Side-chain edits in a minibinder against a DUF302 protein

How can a small protein hold a surface that combines an exposed strand edge, an alanine-rich helix and an arginine-rich tail? A strand edge offers backbone hydrogen bonds, alanines offer only small nonpolar patches, and arginines are already well served by water. That was the problem posed by our target, a DUF302 domain-containing protein from Alphaproteobacteria.

The target sequence was: MSESLIVVVSSRPFEDTLNALVASVKHRQVEVFGIVDHAANARGAGLTLGRTTVVTFGGAKAGTPLMQAHQTLGLDLPLRVLVYETGEGQVRIAYREPRDILAGQGVAPDAFPSVGGMSAMLAAVSAEAPAGSPNRRRAPRQSSNRNG

The starting binder, 77 residues long, was: SNIPAKFEVESEERLERTIEEFLAAFGNPELIEEEPEDGGIYTLYEDKDGNQIAIYRYYDEDTELYIAEVELISADQ

This is the structural model for those sequences.
């Protein structure tokens, strides 16, 4: 079910998490291609769905070599990250590991140098979005004491 | 003890790979602390500018998920 899915829990409200995710992607000079608001779509159909928003982003330099080799990967690119709020009010980010995406189409994931960069970027933006601004005060653990 | 980012994955191998990818995105900062904590492992990383990443990883028996709690810490000016 979620074997290929990486989930990151955010302690920030949904809107803050979503906006920070988009900002993190843009800060890396990566283009956001689209945002799908499934909850808004559900409301338009007379249905109720907790907040569920997909952000798509990427760049031709990373994706084109993959699709040149295996054009059907165009079904699974550009990269997507889901931001959602559970029925209990927990805000989460979820994404599929790019290596799993490739393996799912029978493509050897290590054959393409951009795949590692995609994985690293997904992990970074997913951790930055919940964090917002980094903690300015260093609070090192007190497990060792040094007299200088 | 609320951590701003909490990775949840279904295998230890996937958690370790995810942490590796995350650290690589931040320039592979130097590991400066590693110690056991309450059944898990605490690690602290620091880059050349003094920015730090603190990671606490463990297995949650209730959810049956492997967890990494990540805190990003900027250096003081």

All structures and binding outcomes here were computed, and none was measured.

In the starting model, binder K6 and E8 paired backbone to backbone with target V9 and V7. The binder's first helix lay against the target's alanines, and its last strand ran along the tail. Each mutant was built on the running best and compared with it, beginning with this design.

With A5Y and L72I, the binder was predicted to grip the target far worse. Binder A5, in a loop, had rested against target A127 and P130, while L72, in the last strand, touched target P134. The mutant could not be placed reliably. Tyrosine may have crowded the loop, but either edit could have been responsible, and both were dropped.

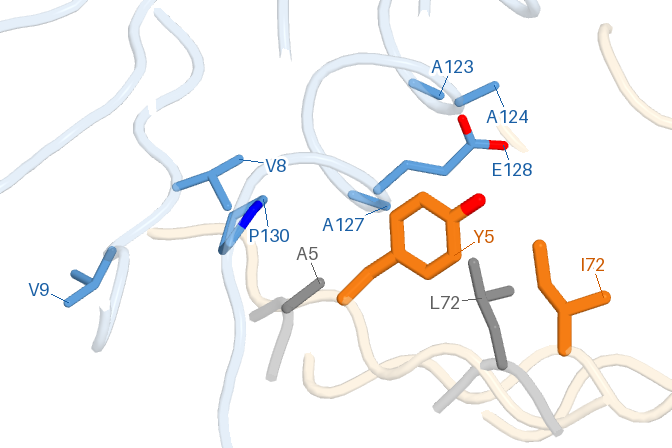
Binder edits A5Y and L72I, with old side chains in gray, new ones in orange, and target residues including A127, E128 and P130 in blue. Here and below, any dashes link polar atoms that lie close in one sampled model; only those that persist from model to model count as bonds in the text.

The F7Y and R14E variant was expected to be far less able to bind. Binder F7, on the first strand, had nestled among target I6, V8, A123 and A127, and helix residue R14 had formed a salt bridge with target D100. No dependable bound arrangement emerged. Burying a hydroxyl and bringing two acids together were both plausible costs.

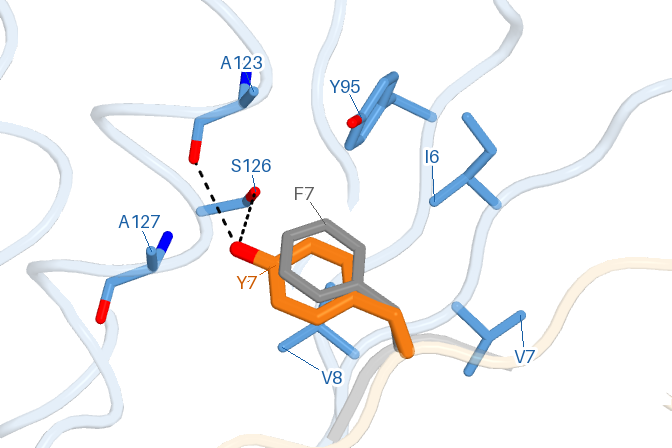
Binder edit F7Y among target I6, V8, A123 and A127.

When E21Q and S74H were made, predicted binding was comparable, so neither was kept. In the binder's helix, Q21 still touched target S119 but gave up the salt bridge to target R99. Loop residue H74 added contact with target P134, while binder L72 lost its backbone hydrogen bond to target N135. Gains and losses may have cancelled.

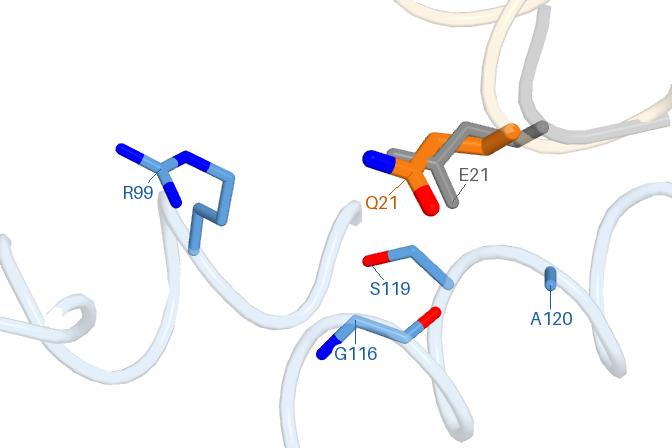
Binder edit E21Q near target R99 and S119.

With E21I and Y42W, the modelled grip was about the same. Binder I21 traded the salt bridge for contact with target A120, and W42, on the third strand, reached target R138 as well as R141. The extra packing brought no net advantage, and the starting design stayed.

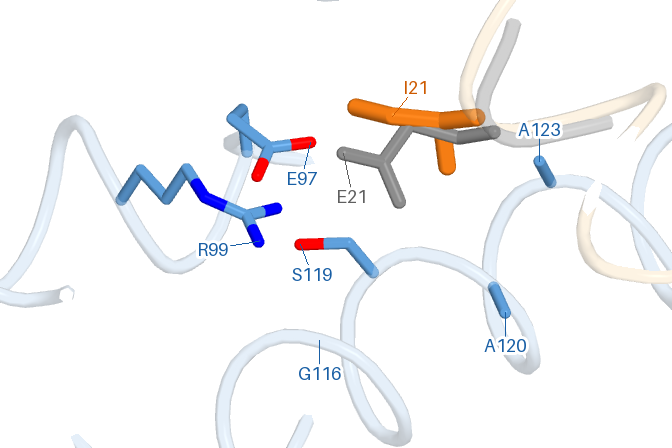
Binder edit E21I beside target R99, S119 and A120.

The A5Y and E37L variant was predicted to bind far more weakly, and it had no trustworthy position on the target. Binder E37, on the second strand, had only grazed target R141. Suspicion therefore fell on the recurring tyrosine, although it was not tested alone.

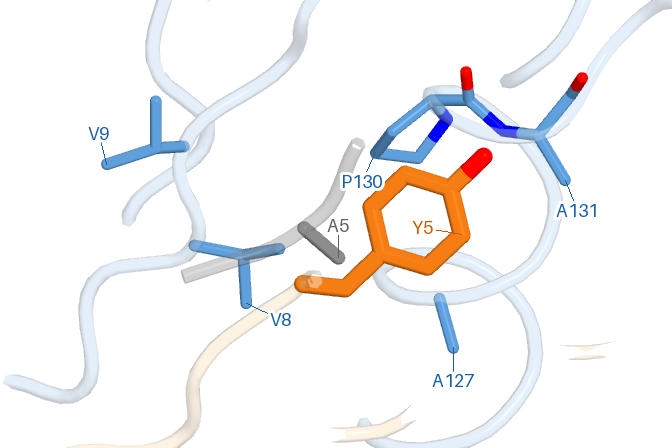
Binder edit A5Y near target A127, P130 and A131.

Once K6W was made, binding was expected to be comparable, and lysine was retained. Both versions of this strand residue packed against target V9 and hydrogen-bonded to its backbone. That bond needs no side-chain atoms, which may explain the tolerance.

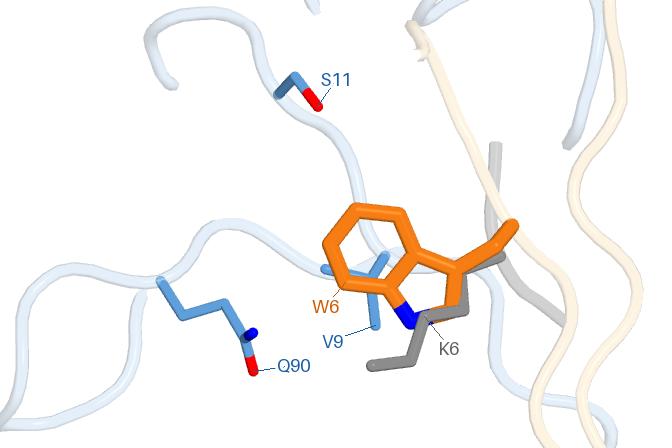
Binder edit K6W beside target V9 and S11.

With F26Y, the binder was predicted to grip better. The ring, on the binder's helix, still lay against target A124 and E128, and its new hydroxyl donated a hydrogen bond to E128. Adding a polar partner without sacrificing packing probably explained the gain. This mutant became the running best.

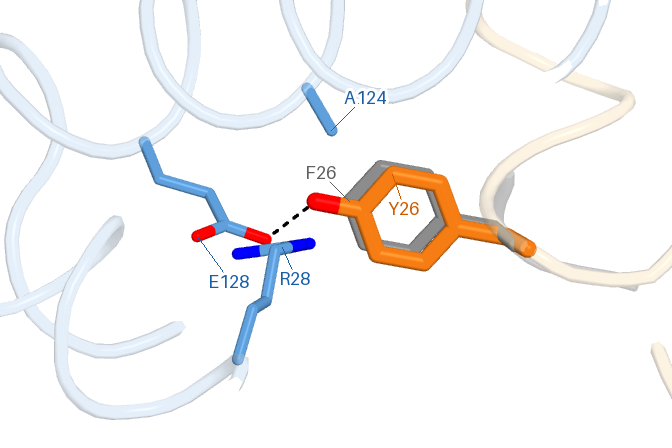
Binder edit F26Y with target R28, A124 and E128.

The E10S variant was computed to be less able to bind, and was set aside. In the running best, binder loop residue E10 only brushed target S4, and serine made similarly faint contact with target E3. These contacts did not explain the loss.

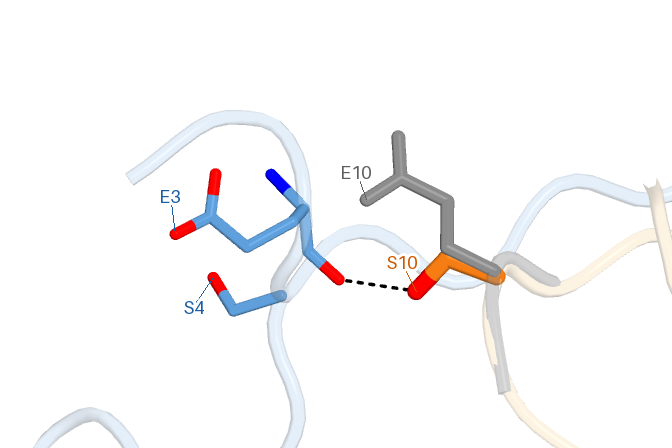
Binder edit E10S near target E3 and S4.

When A5V and K6D were made, predicted binding was far poorer, with no reliable complex to inspect. Branched valine may have fitted badly against target A127 and P130. Alternatively, aspartate, a poor strand former, may have disturbed the pairing with target V9.

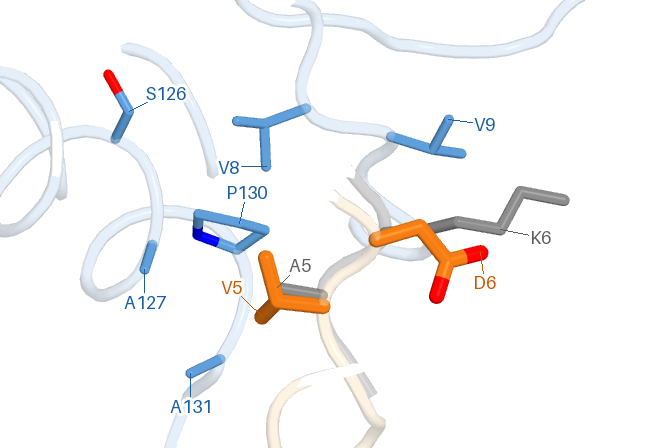
Binder edits A5V and K6D with target V9, A127 and P130.

With F7Y and E71V, the modelled grip was far worse, and the binder's placement was uncertain. Valine on the last strand could not reproduce E71's hydrogen bond to target N135 or its salt bridge with target R138. Tyrosine again brought a hydroxyl to a nonpolar site, so both edits were suspects.

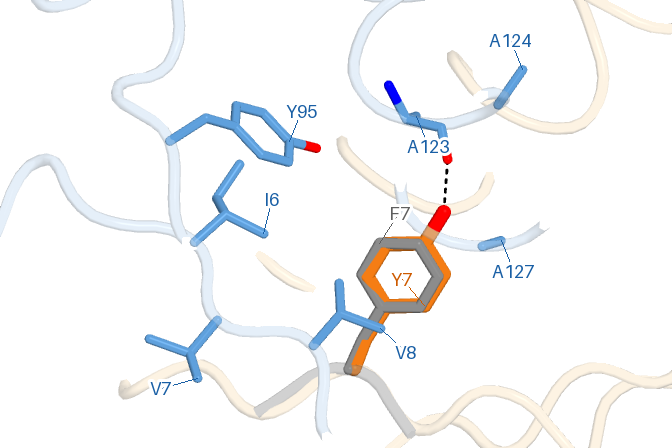
Binder edit F7Y with target I6, V8, Y95 and A127.

The F7I and Y42Q variant was expected to be far less able to bind, and gave no convincing complex. Isoleucine kept binder position 7 nonpolar, hinting that phenylalanine's shape and reach mattered too. However, the binder also lost the ring that had rested on target R141, so the cause remained open.

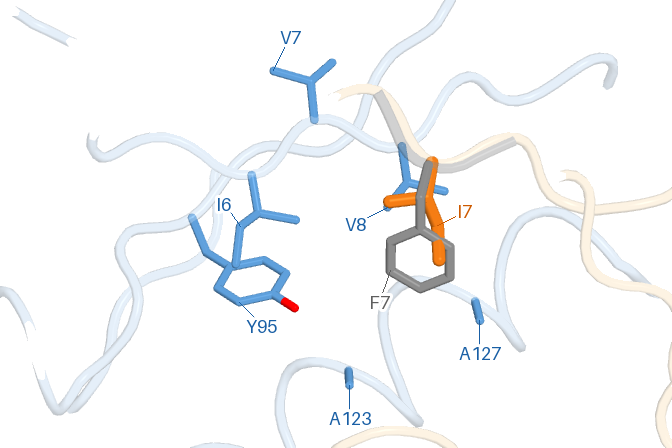
Binder edit F7I among target I6, V8, A123 and A127.

After I73L was made, computed binding was comparable. On the binder's last strand, isoleucine had touched target R137, whereas leucine spread across target N135 through R138. Meanwhile, binder L72 lost contact with target P134. Broader coverage of the tail apparently bought little, and the edit was not kept.

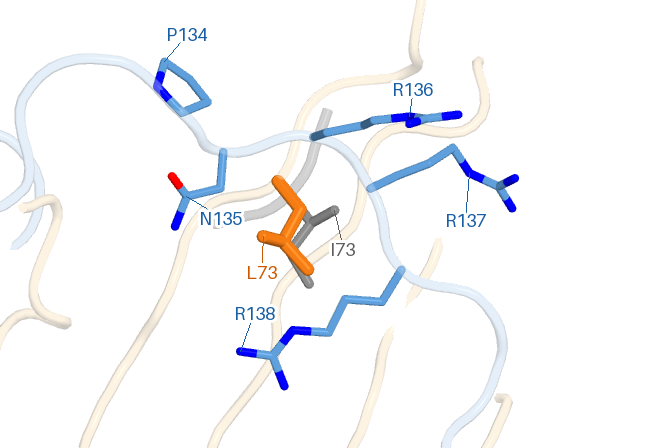
Binder edit I73L along target P134 through R138.

With N2D and A25W, the binder was predicted to grip far worse. Its loop residue 2 lost only a glancing contact with target N135. On the helix, A25 had sat against target A120, and tryptophan extended to target R28, M121 and A124 as well. Despite those contacts, its bulk may have hindered the close approach of the helices, though the edits were not separated.

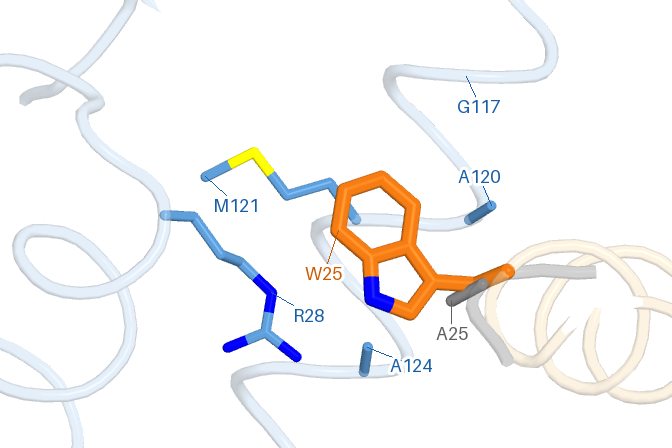
Binder edit A25W against target R28, A120, M121 and A124.

The I73E variant was expected to be just as able to bind, and was not carried forward. Glutamate formed salt bridges with target R137 and R141, but the binder shifted. Its E46 lost a bridge to target R137, and its E71 lost the hydrogen bond to target N135. The new interactions seemed merely to replace old ones.

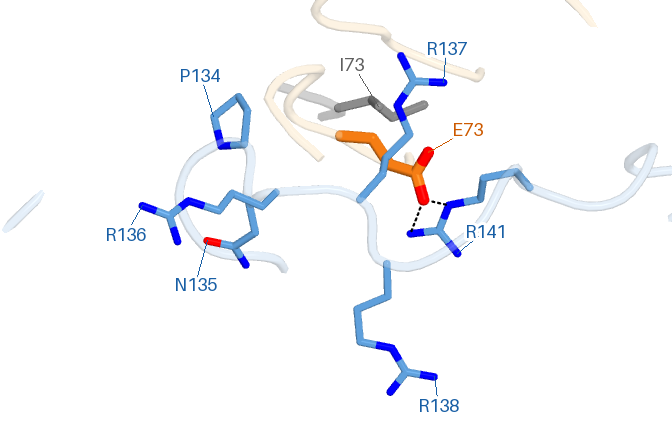
Binder edit I73E near target N135, R137 and R141.

When E21S was made, predicted binding was better. Serine on the binder's helix kept contact with target S119 and lost the salt bridge to target R99, so contacts alone did not explain the gain. Glutamine and isoleucine had removed that bridge without benefit in their double mutants, suggesting that small size helped. E21S joined F26Y in the running best.

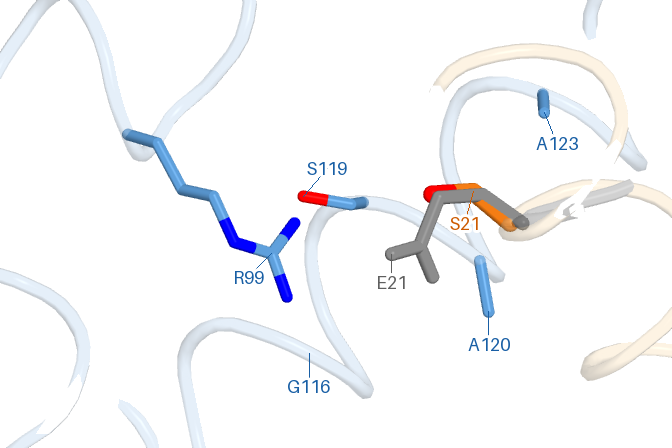
Binder edit E21S beside target R99, S119 and A120.

With I3E and A5P, the modelled grip improved. Binder loop residue 3 exchanged packing against target S11 for a hydrogen bond from its backbone to that serine. Proline retained alanine's contacts with target A127 and P130 and added A131. Its compact ring may have steadied the loop as tyrosine and valine could not, but neither edit could claim the credit alone. Both were carried forward.

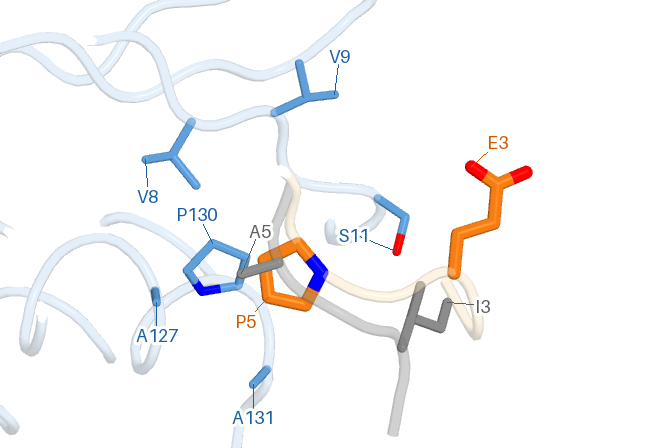
Binder edits A5P and I3E with target S11, A127, P130 and A131.

The L72F variant was predicted to be better able to bind. This binder strand residue kept its contact with target P134 and its backbone hydrogen bond to target N135, while the larger ring reached target A127, E128 and A131. It probably helped by spanning the helix and the start of the tail, and the mutant became the running best.

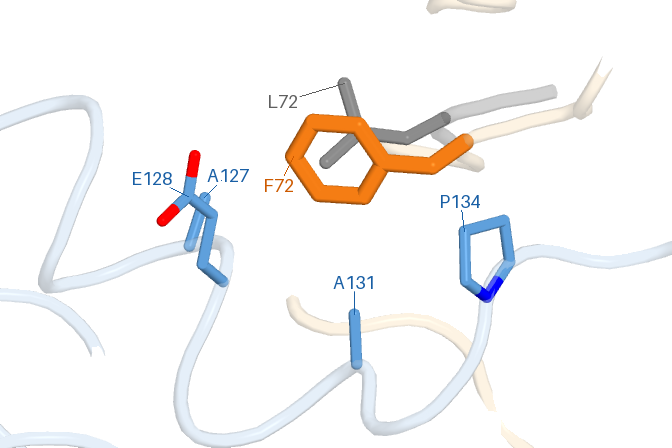
Binder edit L72F against target A127, E128, A131 and P134.

When K6V and Y26R were made, binding was expected to be poorer. Binder V6 preserved the backbone pairing with target V9 but lost the packing against it. Binder R26 formed a salt bridge with target E128, yet gave up target A124 and came near the positive charge of target R28. Lost packing or repulsion may have outweighed the bridge, and neither edit was kept.

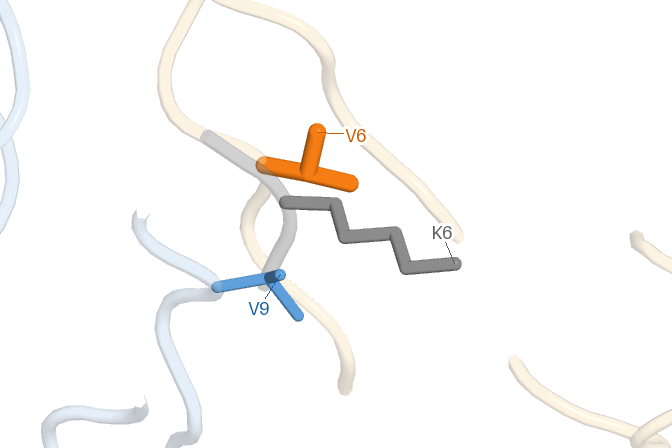
Binder edit K6V beside target V9.

The best design overall carried I3E, A5P, E21S, F26Y and L72F, and was predicted to bind far better than the start, with a confidently modelled interface.

Its sequence was: SNEPPKFEVESEERLERTIESFLAAYGNPELIEEEPEDGGIYTLYEDKDGNQIAIYRYYDEDTELYIAEVEFISADQ

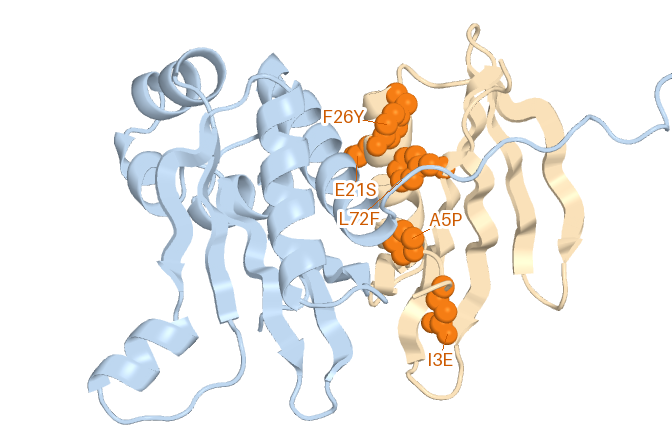
The whole final complex, with the target in pale blue, the binder in pale orange and side chains that differ from the start as orange spheres.

So what did this target want? The predictions favored a binder strand paired through positions 6 and 8 with target V9 and V7, and aromatic rings over the target's small nonpolar side chains, supplied by binder F7, F22 and F72. Single edits supported phenylalanine at binder position 72, a small serine at 21, keeping glutamate at 10, and tyrosine at 26, where it could both pack and hydrogen-bond to target E128. Proline at 5 and glutamate at 3 were favored as a pair.

On the less certain evidence of double mutants, the predictions argued against replacing binder F7, placing tyrosine or valine at 5, adding bulk at 25, or bringing a positive charge near target R28. Extra packing or salt bridges along the tail's arginines left predicted binding about the same.